The starting design is a 64-residue minibinder that rests its second and third helices, and the loop between them, against a helical, largely acidic face of a DUF4259 domain-containing protein from Corynebacterium.

Target sequence: MSNWDEFIFSEEDNADFLDELADLDGPDIAGALVDAVNVALREEQSGSVDYSVGLCAATVAAIWCGAPFSTATVADDHPFIRAHIGECPANLQEVALQLMDGEMERREDEEDLEAEGLETFVEALS

Starting design: MSEFERIVREAPGLTYEEAYRVAREVYEKWKDDIAEDSLHMLIRFALREYRREKEKREKKGENN

The two are predicted to dock like this:
């Protein structure tokens, strides 16, 4: 796994999260992304499932804000990912950026080099 | 039957009692903060994580 989106979407619990989102109506999907990001912001444990799912949600938000992504198969399997590009709600963008900035800081502080390109997604949310 | 009860009753590899305890803990933690659909997702994730940890302990048998 070399790219951020490939790394984060491949985790088993994150794949299950995306599958569950696909069963929701469009407005409910955006709300579920906000909730997942907020849960991650409160947990602040980088090894937890809830933290990982929140990063997954924030990555979808970044894609909606225009981030280039490499995981075409994941986006094809979960049509909501492409369906709302250009339509990221401001409240989602705000909390997603907060979480992703925190992850950038954590990786720098802990010298975590797993996966590349997180900064591209953070830039799209900025 | 509520979706909460359905999730608990259908939790693979767990007894009703242990699934209910895990699900209730998540519910009480988040019920006032997130939407019901999100709450049900968190409960499902917690039940899966509990099951995985339970299976790891039973498989190893010695690490505590």
């Amino acid at each position: 796994m070399s790219n951020w989106d490939e790394f984060i979407f491949s985790e088993e619990d994150n794949a299950d999260f995306l599958d569950e989102l696909a069963d929701l109506d469009g407005p409910d999907i955006a709300g579920a992304l906000v909730d997942a990001v907020n849960v991650a912001l409160r947990e602040e444990q980088s090894g937890s499932v809830d933290y990982s799912v929140g990063l997954c949600a924030a990555t979808v938000a970044a894609i909606w804000c225009g981030a280039p992504f490499s995981t075409a198969t994941v986006a094809d399997d979960h049509p909501f990912i492409r369906a709302h590009i250009g339509e990221c709600p401001a409240n989602l963008q705000e909390v997603a950026l907060q979480l992703m900035d925190g992850e950038m800081e954590r990786r720098e502080d802990e010298e975590d080099l797993e996966a590349e390109g997180l900064e591209t997604f953070v830039e799209a949310l900025s | 039957m509520s979706e909460f009860e359905r999730i608990v009753r259908e939790a693979p590899g767990l007894t009703y009692e242990e699934a209910y305890r895990v699900a209730r803990e998540v519910y009480e933690k988040w019920k006032d903060d997130i939407a019901e659909d999100s709450l049900h997702m968190l409960i499902r994730f917690a039940l899966r994580e509990y099951r995985r940890e339970k299976e790891k302990r039973e498989k190893k048998g010695e690490n505590n």

All structures here are predicted, and every effect on binding is judged from those computed complexes rather than measured.

On the binder's third helix, Met41, Leu42 and Phe45 cover target Phe17, Val39 and Val53, while binder Arg44, Arg48 and Arg52 form salt bridges with target Glu20, Asp16 and Asp13. Binder Ile34, Ala35 and Ser38 gather around target Asp35, and binder Trp30 and Asp33 meet target Arg42. Each round mutates the working design, the best so far, and is compared with it.

Is the K29F+W-sized swap at position 45, that is K29F+F45W, better, worse or the same as the starting design for binding the target?

Prediction: Far worse. Binder Lys29 gives up its salt bridge to target Glu43, and a bulkier ring replaces Phe45 against target Phe17 and Val53. The variant cannot be placed reliably, so its new contacts are unknown.

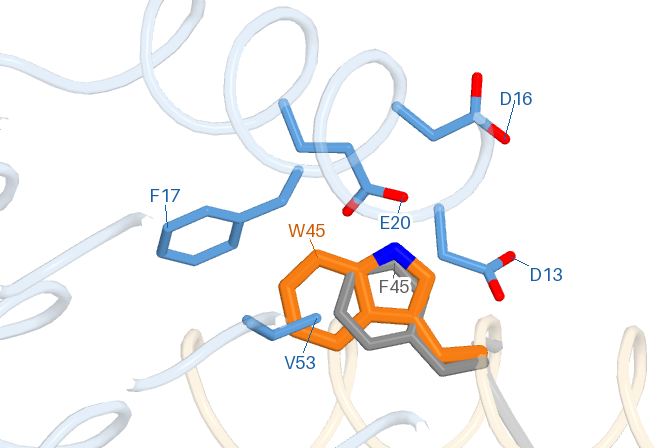
F45W is laid onto the earlier pose near target Phe17 and Val53, with the old side chain gray, the new one orange and target residues blue. Throughout, dashed lines are the polar contacts of just the one model drawn; a bond that most other predictions lack is treated as absent in the text.

Is W30Q+R48S likely to harm binding?

Prediction: Yes, likely very harmful. Binder Trp30 normally lies against target Val39 and Arg42, and binder Arg48 pairs with target Asp13 and Asp16. No dependable complex emerges, perhaps because both ends of the interface lose support at once.

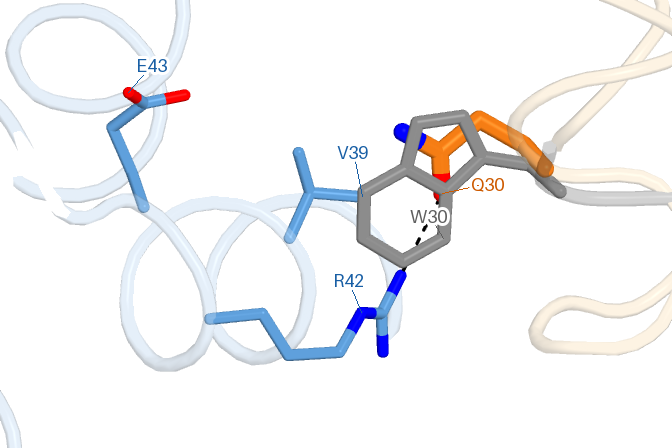
W30Q is shown beside target Val39, Arg42 and Glu43.

Will the target be bound less tightly after D37F+K56E?

Prediction: No, more tightly. Binder Asp37, early in the third helix, sits near the like charge of target Asp28. Phenylalanine removes that pairing and nestles against target Glu20, Leu21, Leu24 and Ala32. This probably explains the gain, since binder position 56 makes no lasting contact before or after, though neither mutation is tested alone. Both enter the working design.

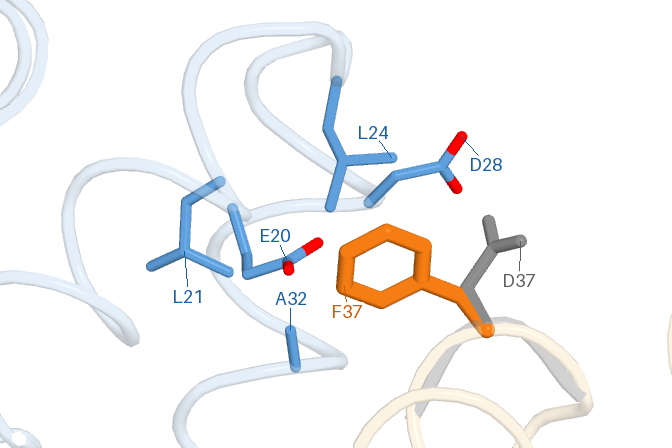
D37F is shown among target Glu20, Leu21, Leu24, Asp28 and Ala32.

Does I34R+M41S bind better than the working design, worse, or the same?

Prediction: Far worse. Binder Ile34 in the loop touches target Asp35 and Val39, and binder Met41 touches target Phe17 and Glu20. With both made polar, the binder finds no convincing position, plausibly for lack of hydrophobic contact.

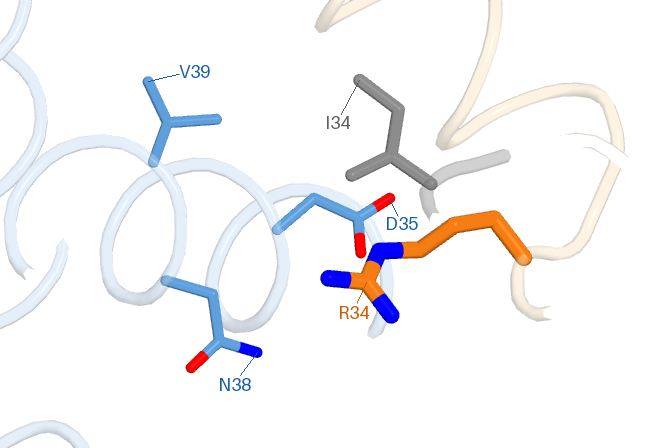
I34R is shown near target Asp35, Asn38 and Val39.

Is binding likely to suffer from M41A+E49L?

Prediction: Yes, severely. Leucine removes the charge of binder Glu49 near target Asp13, but alanine at binder position 41 is probably too short to reach target Phe17. The modelled placement is uncertain, and any relief from repulsion appears to be outweighed.

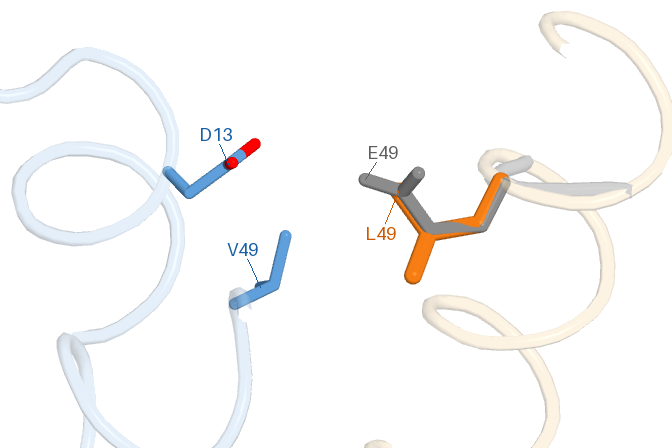
E49L is laid onto the earlier pose beside target Asp13 and Val49.

Will K29N+F37I+F45Y loosen the hold on the target?

Prediction: No, it stays about equally tight. Binder Asn29 trades the salt bridge with target Glu43 for a backbone hydrogen bond with target Arg42. Binder Ile37 retains only target Leu24, while binder Tyr45 keeps target Phe17 and Val49 and adds Val53. Binder Glu49 also no longer lies close to target Asp13. Gains and losses may cancel, and the working design is unchanged.

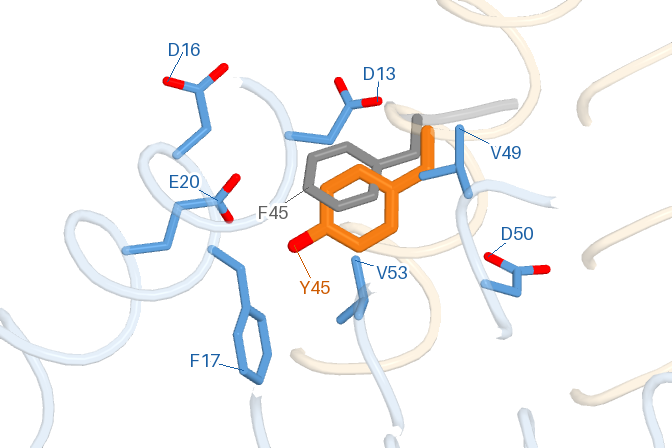
F45Y is shown with target Phe17, Val49 and Val53.

For binding the target, is W30Y+R48K+E49Q better, worse or the same?

Prediction: Better. Binder Tyr30 keeps an aromatic ring against target Val39 and Arg42, and binder Lys48 preserves the salt bridges to target Asp13 and Asp16. Binder Gln49 still touches target Val49 but brings no negative charge near target Asp13, and binder Phe45 gains contact with target Asp16. Reduced repulsion is a plausible reason, though it is not isolated. All three mutations are carried forward.

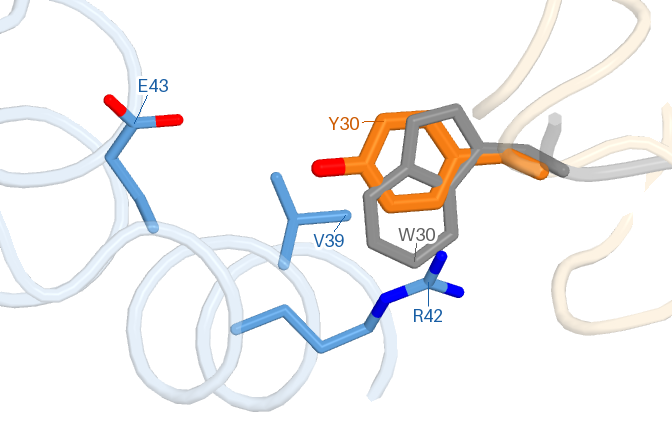
W30Y is shown beside target Val39, Arg42 and Glu43.

Is M41Q+F45Y likely to be harmful to binding?

Prediction: Yes, likely very harmful. Binder Gln41 stays on target Phe17, and both new side chains hydrogen bond to target Glu20. However, binder Tyr45 leaves target Asp13, Asp16 and Phe17 to lie on Val49 and Val53. The new hydrogen bonds seem a poor exchange for the lost packing.

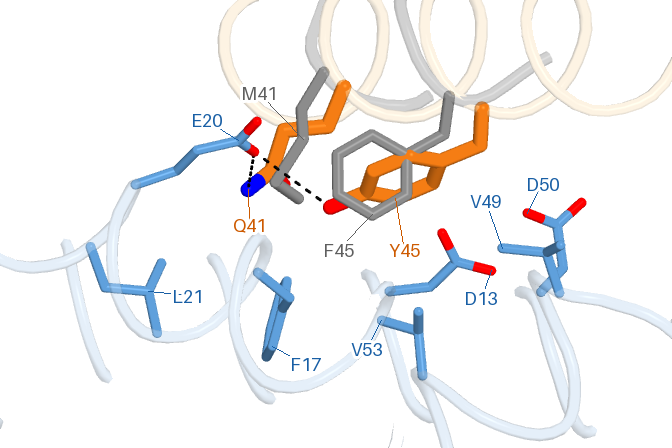
M41Q+F45Y is shown with target Phe17, Glu20, Val49 and Val53.

Will the target be held less tightly after I34G+L42K?

Prediction: Yes, much less tightly. Binder Ile34 and Leu42 both rest on target Val39. Glycine removes one side chain and lysine puts a charge in place of the other, which probably spoils this nonpolar patch, although the resulting model is too uncertain to show it.

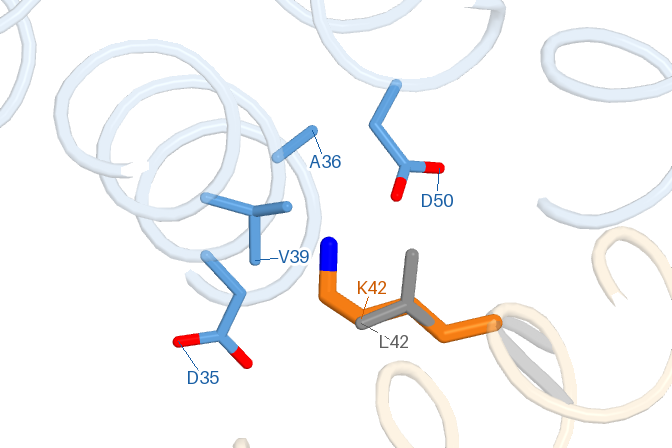
L42K is laid onto the earlier pose near target Ala36, Val39 and Asp50.

Is D33I+S38G a better binder than the working design, a worse one, or the same?

Prediction: A far worse one. Isoleucine cannot keep the salt bridge from binder Asp33 to target Arg42, and glycine lacks the hydroxyl with which binder Ser38 can bond to target Asp35. No trustworthy arrangement appears, and either loss could be responsible.

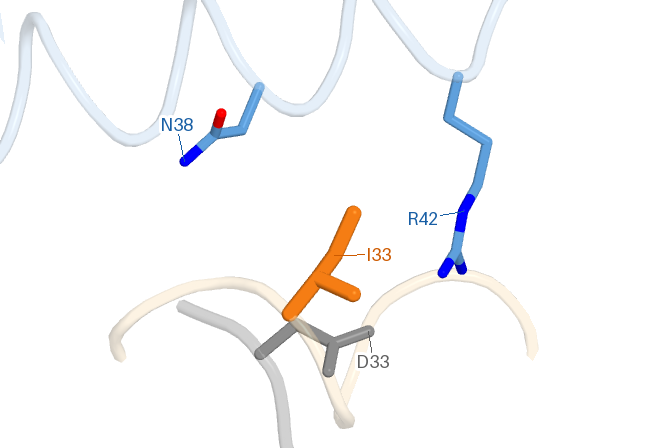
D33I is shown near target Asn38 and Arg42.

Is A35K+L42Y likely to hurt binding?

Prediction: No, likely neutral. Binder Lys35 keeps the backbone hydrogen bond to target Asp35 and adds a salt bridge, while binder Tyr42 stays on target Val39 and reaches Asp50. Binder Tyr30 also gains a hydrogen bond to target Asp50, and binder Lys48 a salt bridge to target Glu12. These added contacts do not explain the lack of improvement. Neither mutation is kept.

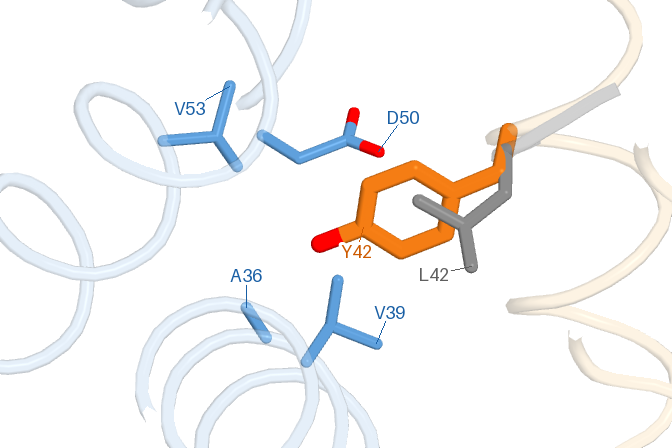
L42Y is shown among target Ala36, Val39, Asp50 and Val53.

Will binding be weaker after D33Y+S38R?

Prediction: Yes, much weaker. Binder Asp33 loses the charge that pairs with target Arg42, and the small Ser38 next to target Asp35 becomes bulky. Arginine suits an acidic neighbour in charge but may not fit here. With the binder's position unresolved, that remains an inference.

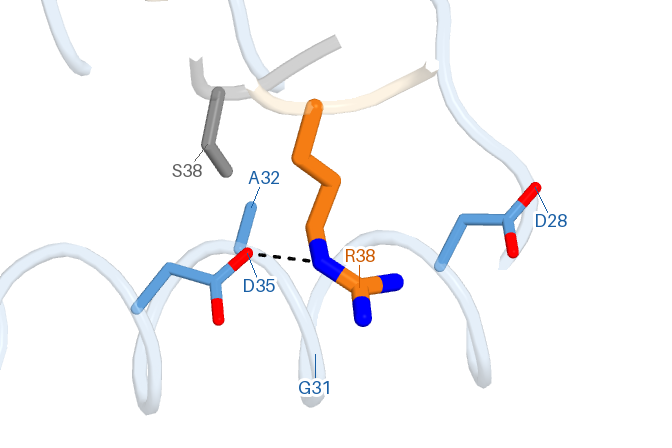
S38R is shown near target Asp28, Gly31, Ala32 and Asp35.

Does I34K+M41R make binding better, worse or the same?

Prediction: Far worse. Positive charges replace binder Ile34 on target Val39 and binder Met41 on target Phe17, and no well-defined complex results. Even on an acidic target, charge does not seem to substitute for nonpolar contact.

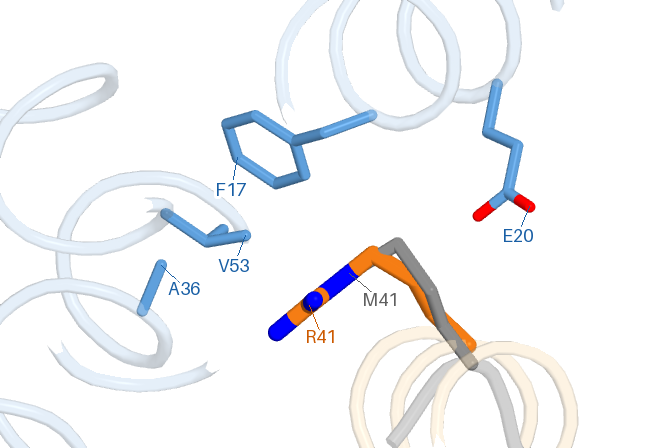
M41R is shown with target Phe17, Glu20, Ala36 and Val53.

Is D33Q+F45Y likely to damage binding?

Prediction: Yes, badly. Binder Gln33 reduces the salt bridge with target Arg42 to a hydrogen bond, and binder Tyr45 again leaves target Phe17. Binder Gln49 gains a hydrogen bond to the backbone of target Val49, but binder Lys29, Ile34 and Phe37 lose target Arg42, Val39 and Leu21, respectively. Tyr45 keeps target Phe17 in the neutral K29N+F37I+F45Y round, so its effect may depend on the surrounding residues.

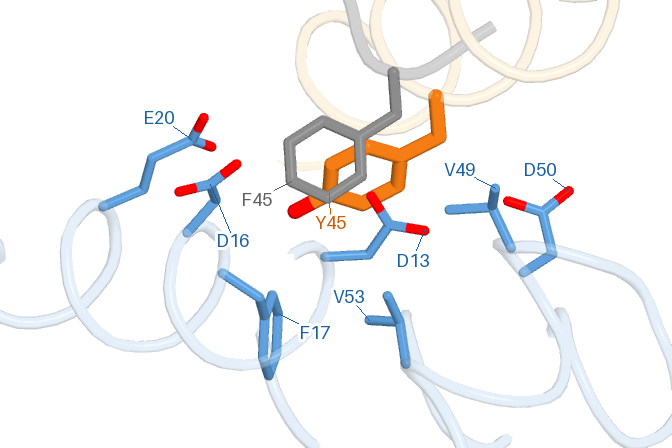
F45Y is shown with target Phe17, Glu20, Val49 and Val53.

Will the target be bound less tightly after I34V+A35S?

Prediction: No, more tightly. Binder Val34 gives up target Val39 but stays against target Asp35. Binder Ser35 keeps the backbone hydrogen bond to that aspartate and adds another through its side chain. A small hydroxyl donor suits a carboxylate, though the shorter valine may also help the loop settle. Both mutations join the working design.

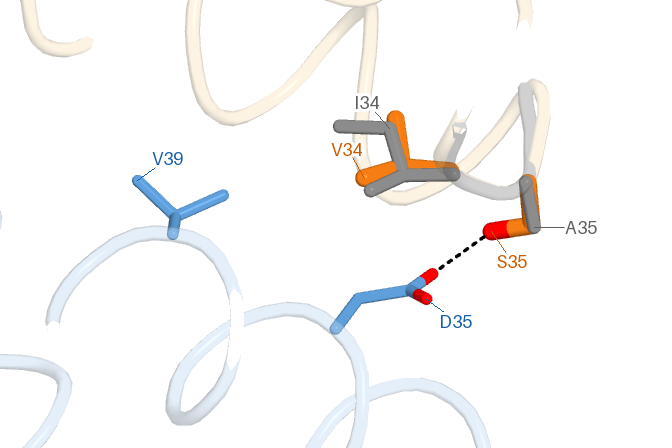
I34V+A35S is shown beside target Asp35 and Val39.

Is V34Q+K48S+Q49M better, worse or the same for binding?

Prediction: Far worse. Binder Val34 turns polar beside target Asp35, binder Lys48 loses the charge that pairs with target Asp13 and Asp16, and methionine replaces binder Gln49 on target Val49. The variant has no reliable placement, as in the earlier round with serine at binder position 48.

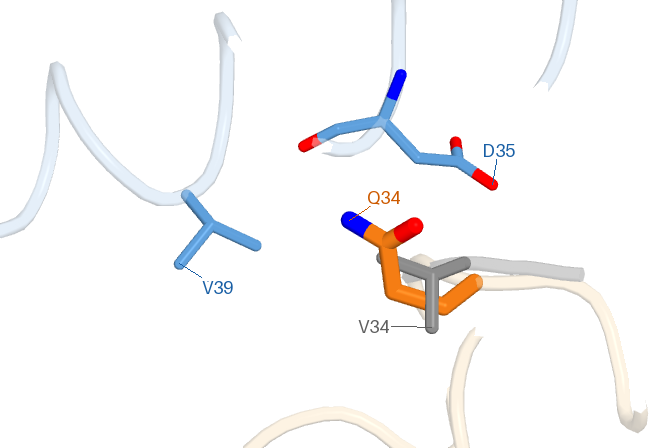
V34Q is laid onto the earlier pose near target Asp35 and Val39.

Is F37M+R44K+K48Q likely to harm binding?

Prediction: Yes, likely very harmful. Binder Lys44 preserves the salt bridge to target Glu20, but binder Gln48 only grazes target Asp13 and Asp16. Binder Met37 keeps target Leu24 and Ala32 while losing Glu20 and Leu21. Since reduced packing by Ile37 is tolerated in an earlier round, the lost charge at binder position 48 is the likelier cause.

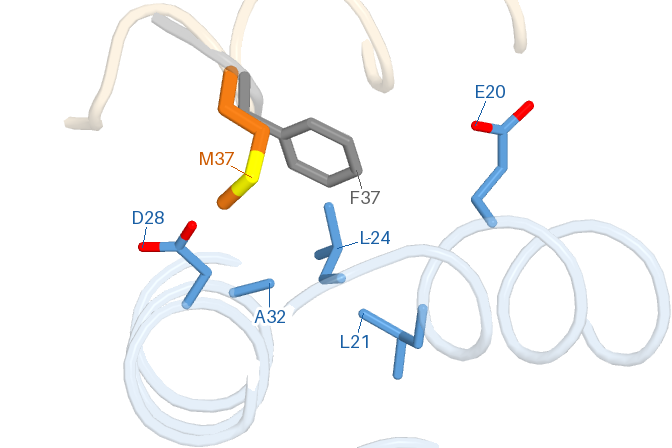
F37M is shown among target Glu20, Leu21, Leu24 and Ala32.

Will D33L+V34L+R52P weaken the hold on the target?

Prediction: Yes, greatly. Binder Leu34 reaches target Val39, but binder Leu33 merely rests against target Arg42, and binder Pro52 forfeits the salt bridge to target Asp13. Binder Tyr30 and Phe45 also lose target Arg42 and Val53, respectively. The missing charge pairs probably matter, and proline may distort the third helix.

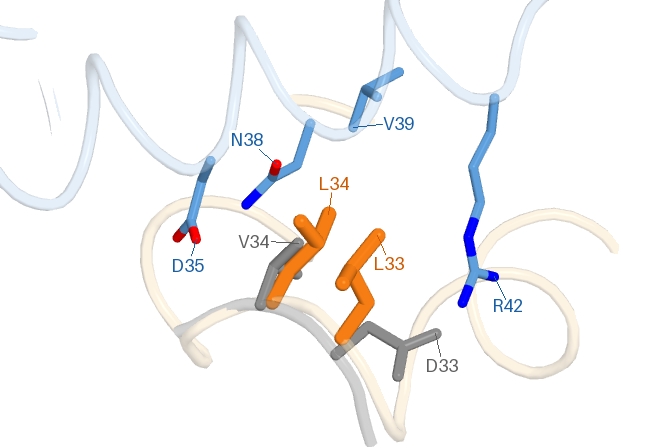
D33L+V34L is shown with target Asp35, Val39 and Arg42.

Does D33N+V34D bind better than the working design, worse, or the same?

Prediction: Far worse. The binder's negative charge moves from position 33, where it pairs with target Arg42, to position 34, where it would face target Asp35. Attraction probably gives way to repulsion, though no credible complex is available to confirm this.

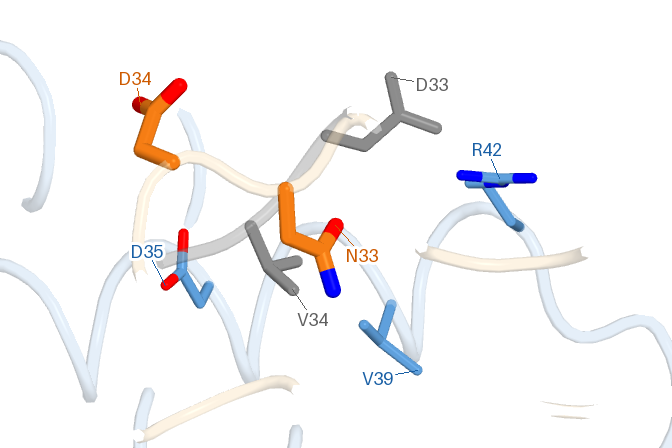
D33N+V34D is laid onto the earlier pose near target Asp35, Val39 and Arg42.

The best design overall carries W30Y+I34V+A35S+D37F+R48K+E49Q+K56E. It is predicted to bind far better than the start, with a confidently modelled interface.

Final design: MSEFERIVREAPGLTYEEAYRVAREVYEKYKDDVSEFSLHMLIRFALKQYRREKEEREKKGENN

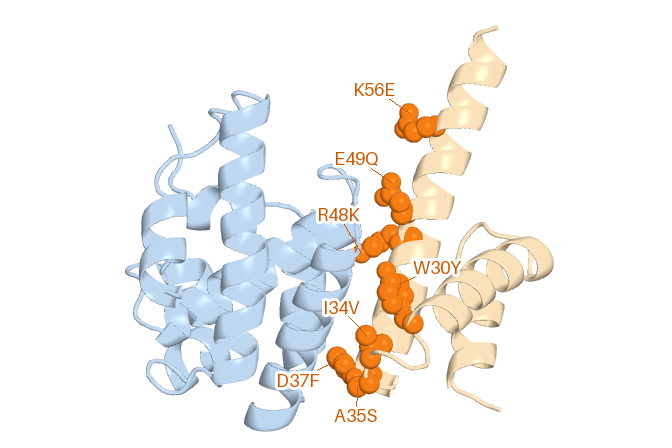
The final complex is shown with the target pale blue, the binder pale orange and the side chains that differ from the start as orange spheres.

The predictions favor a binder with a nonpolar centre and matched charges around it, although every round combines mutations, so single-position preferences are inferred. The centre uses binder Phe37 against target Leu21, Leu24 and Ala32, binder Met41 and Phe45 over target Phe17, and binder Leu42 and an aromatic residue at 30 on target Val39. Tyrosine appears tolerable at binder position 42 but unreliable at 45. Around target Asp35, the favored binder residues are a compact hydrophobic one at 34 and serines at 35 and 38.

At the edges, the predictions favor binder Asp33 opposite target Arg42, positive side chains at binder positions 44, 48 and 52 facing target Glu20, Asp16 and Asp13, and neutral glutamine at binder position 49. In the binder, they argue against acidic residues at 34, 37 or 49, short or polar replacements for Met41, polar residues or glycine at 34, lysine at 42, proline in the third helix, and giving up the salt bridges at 33 or 48.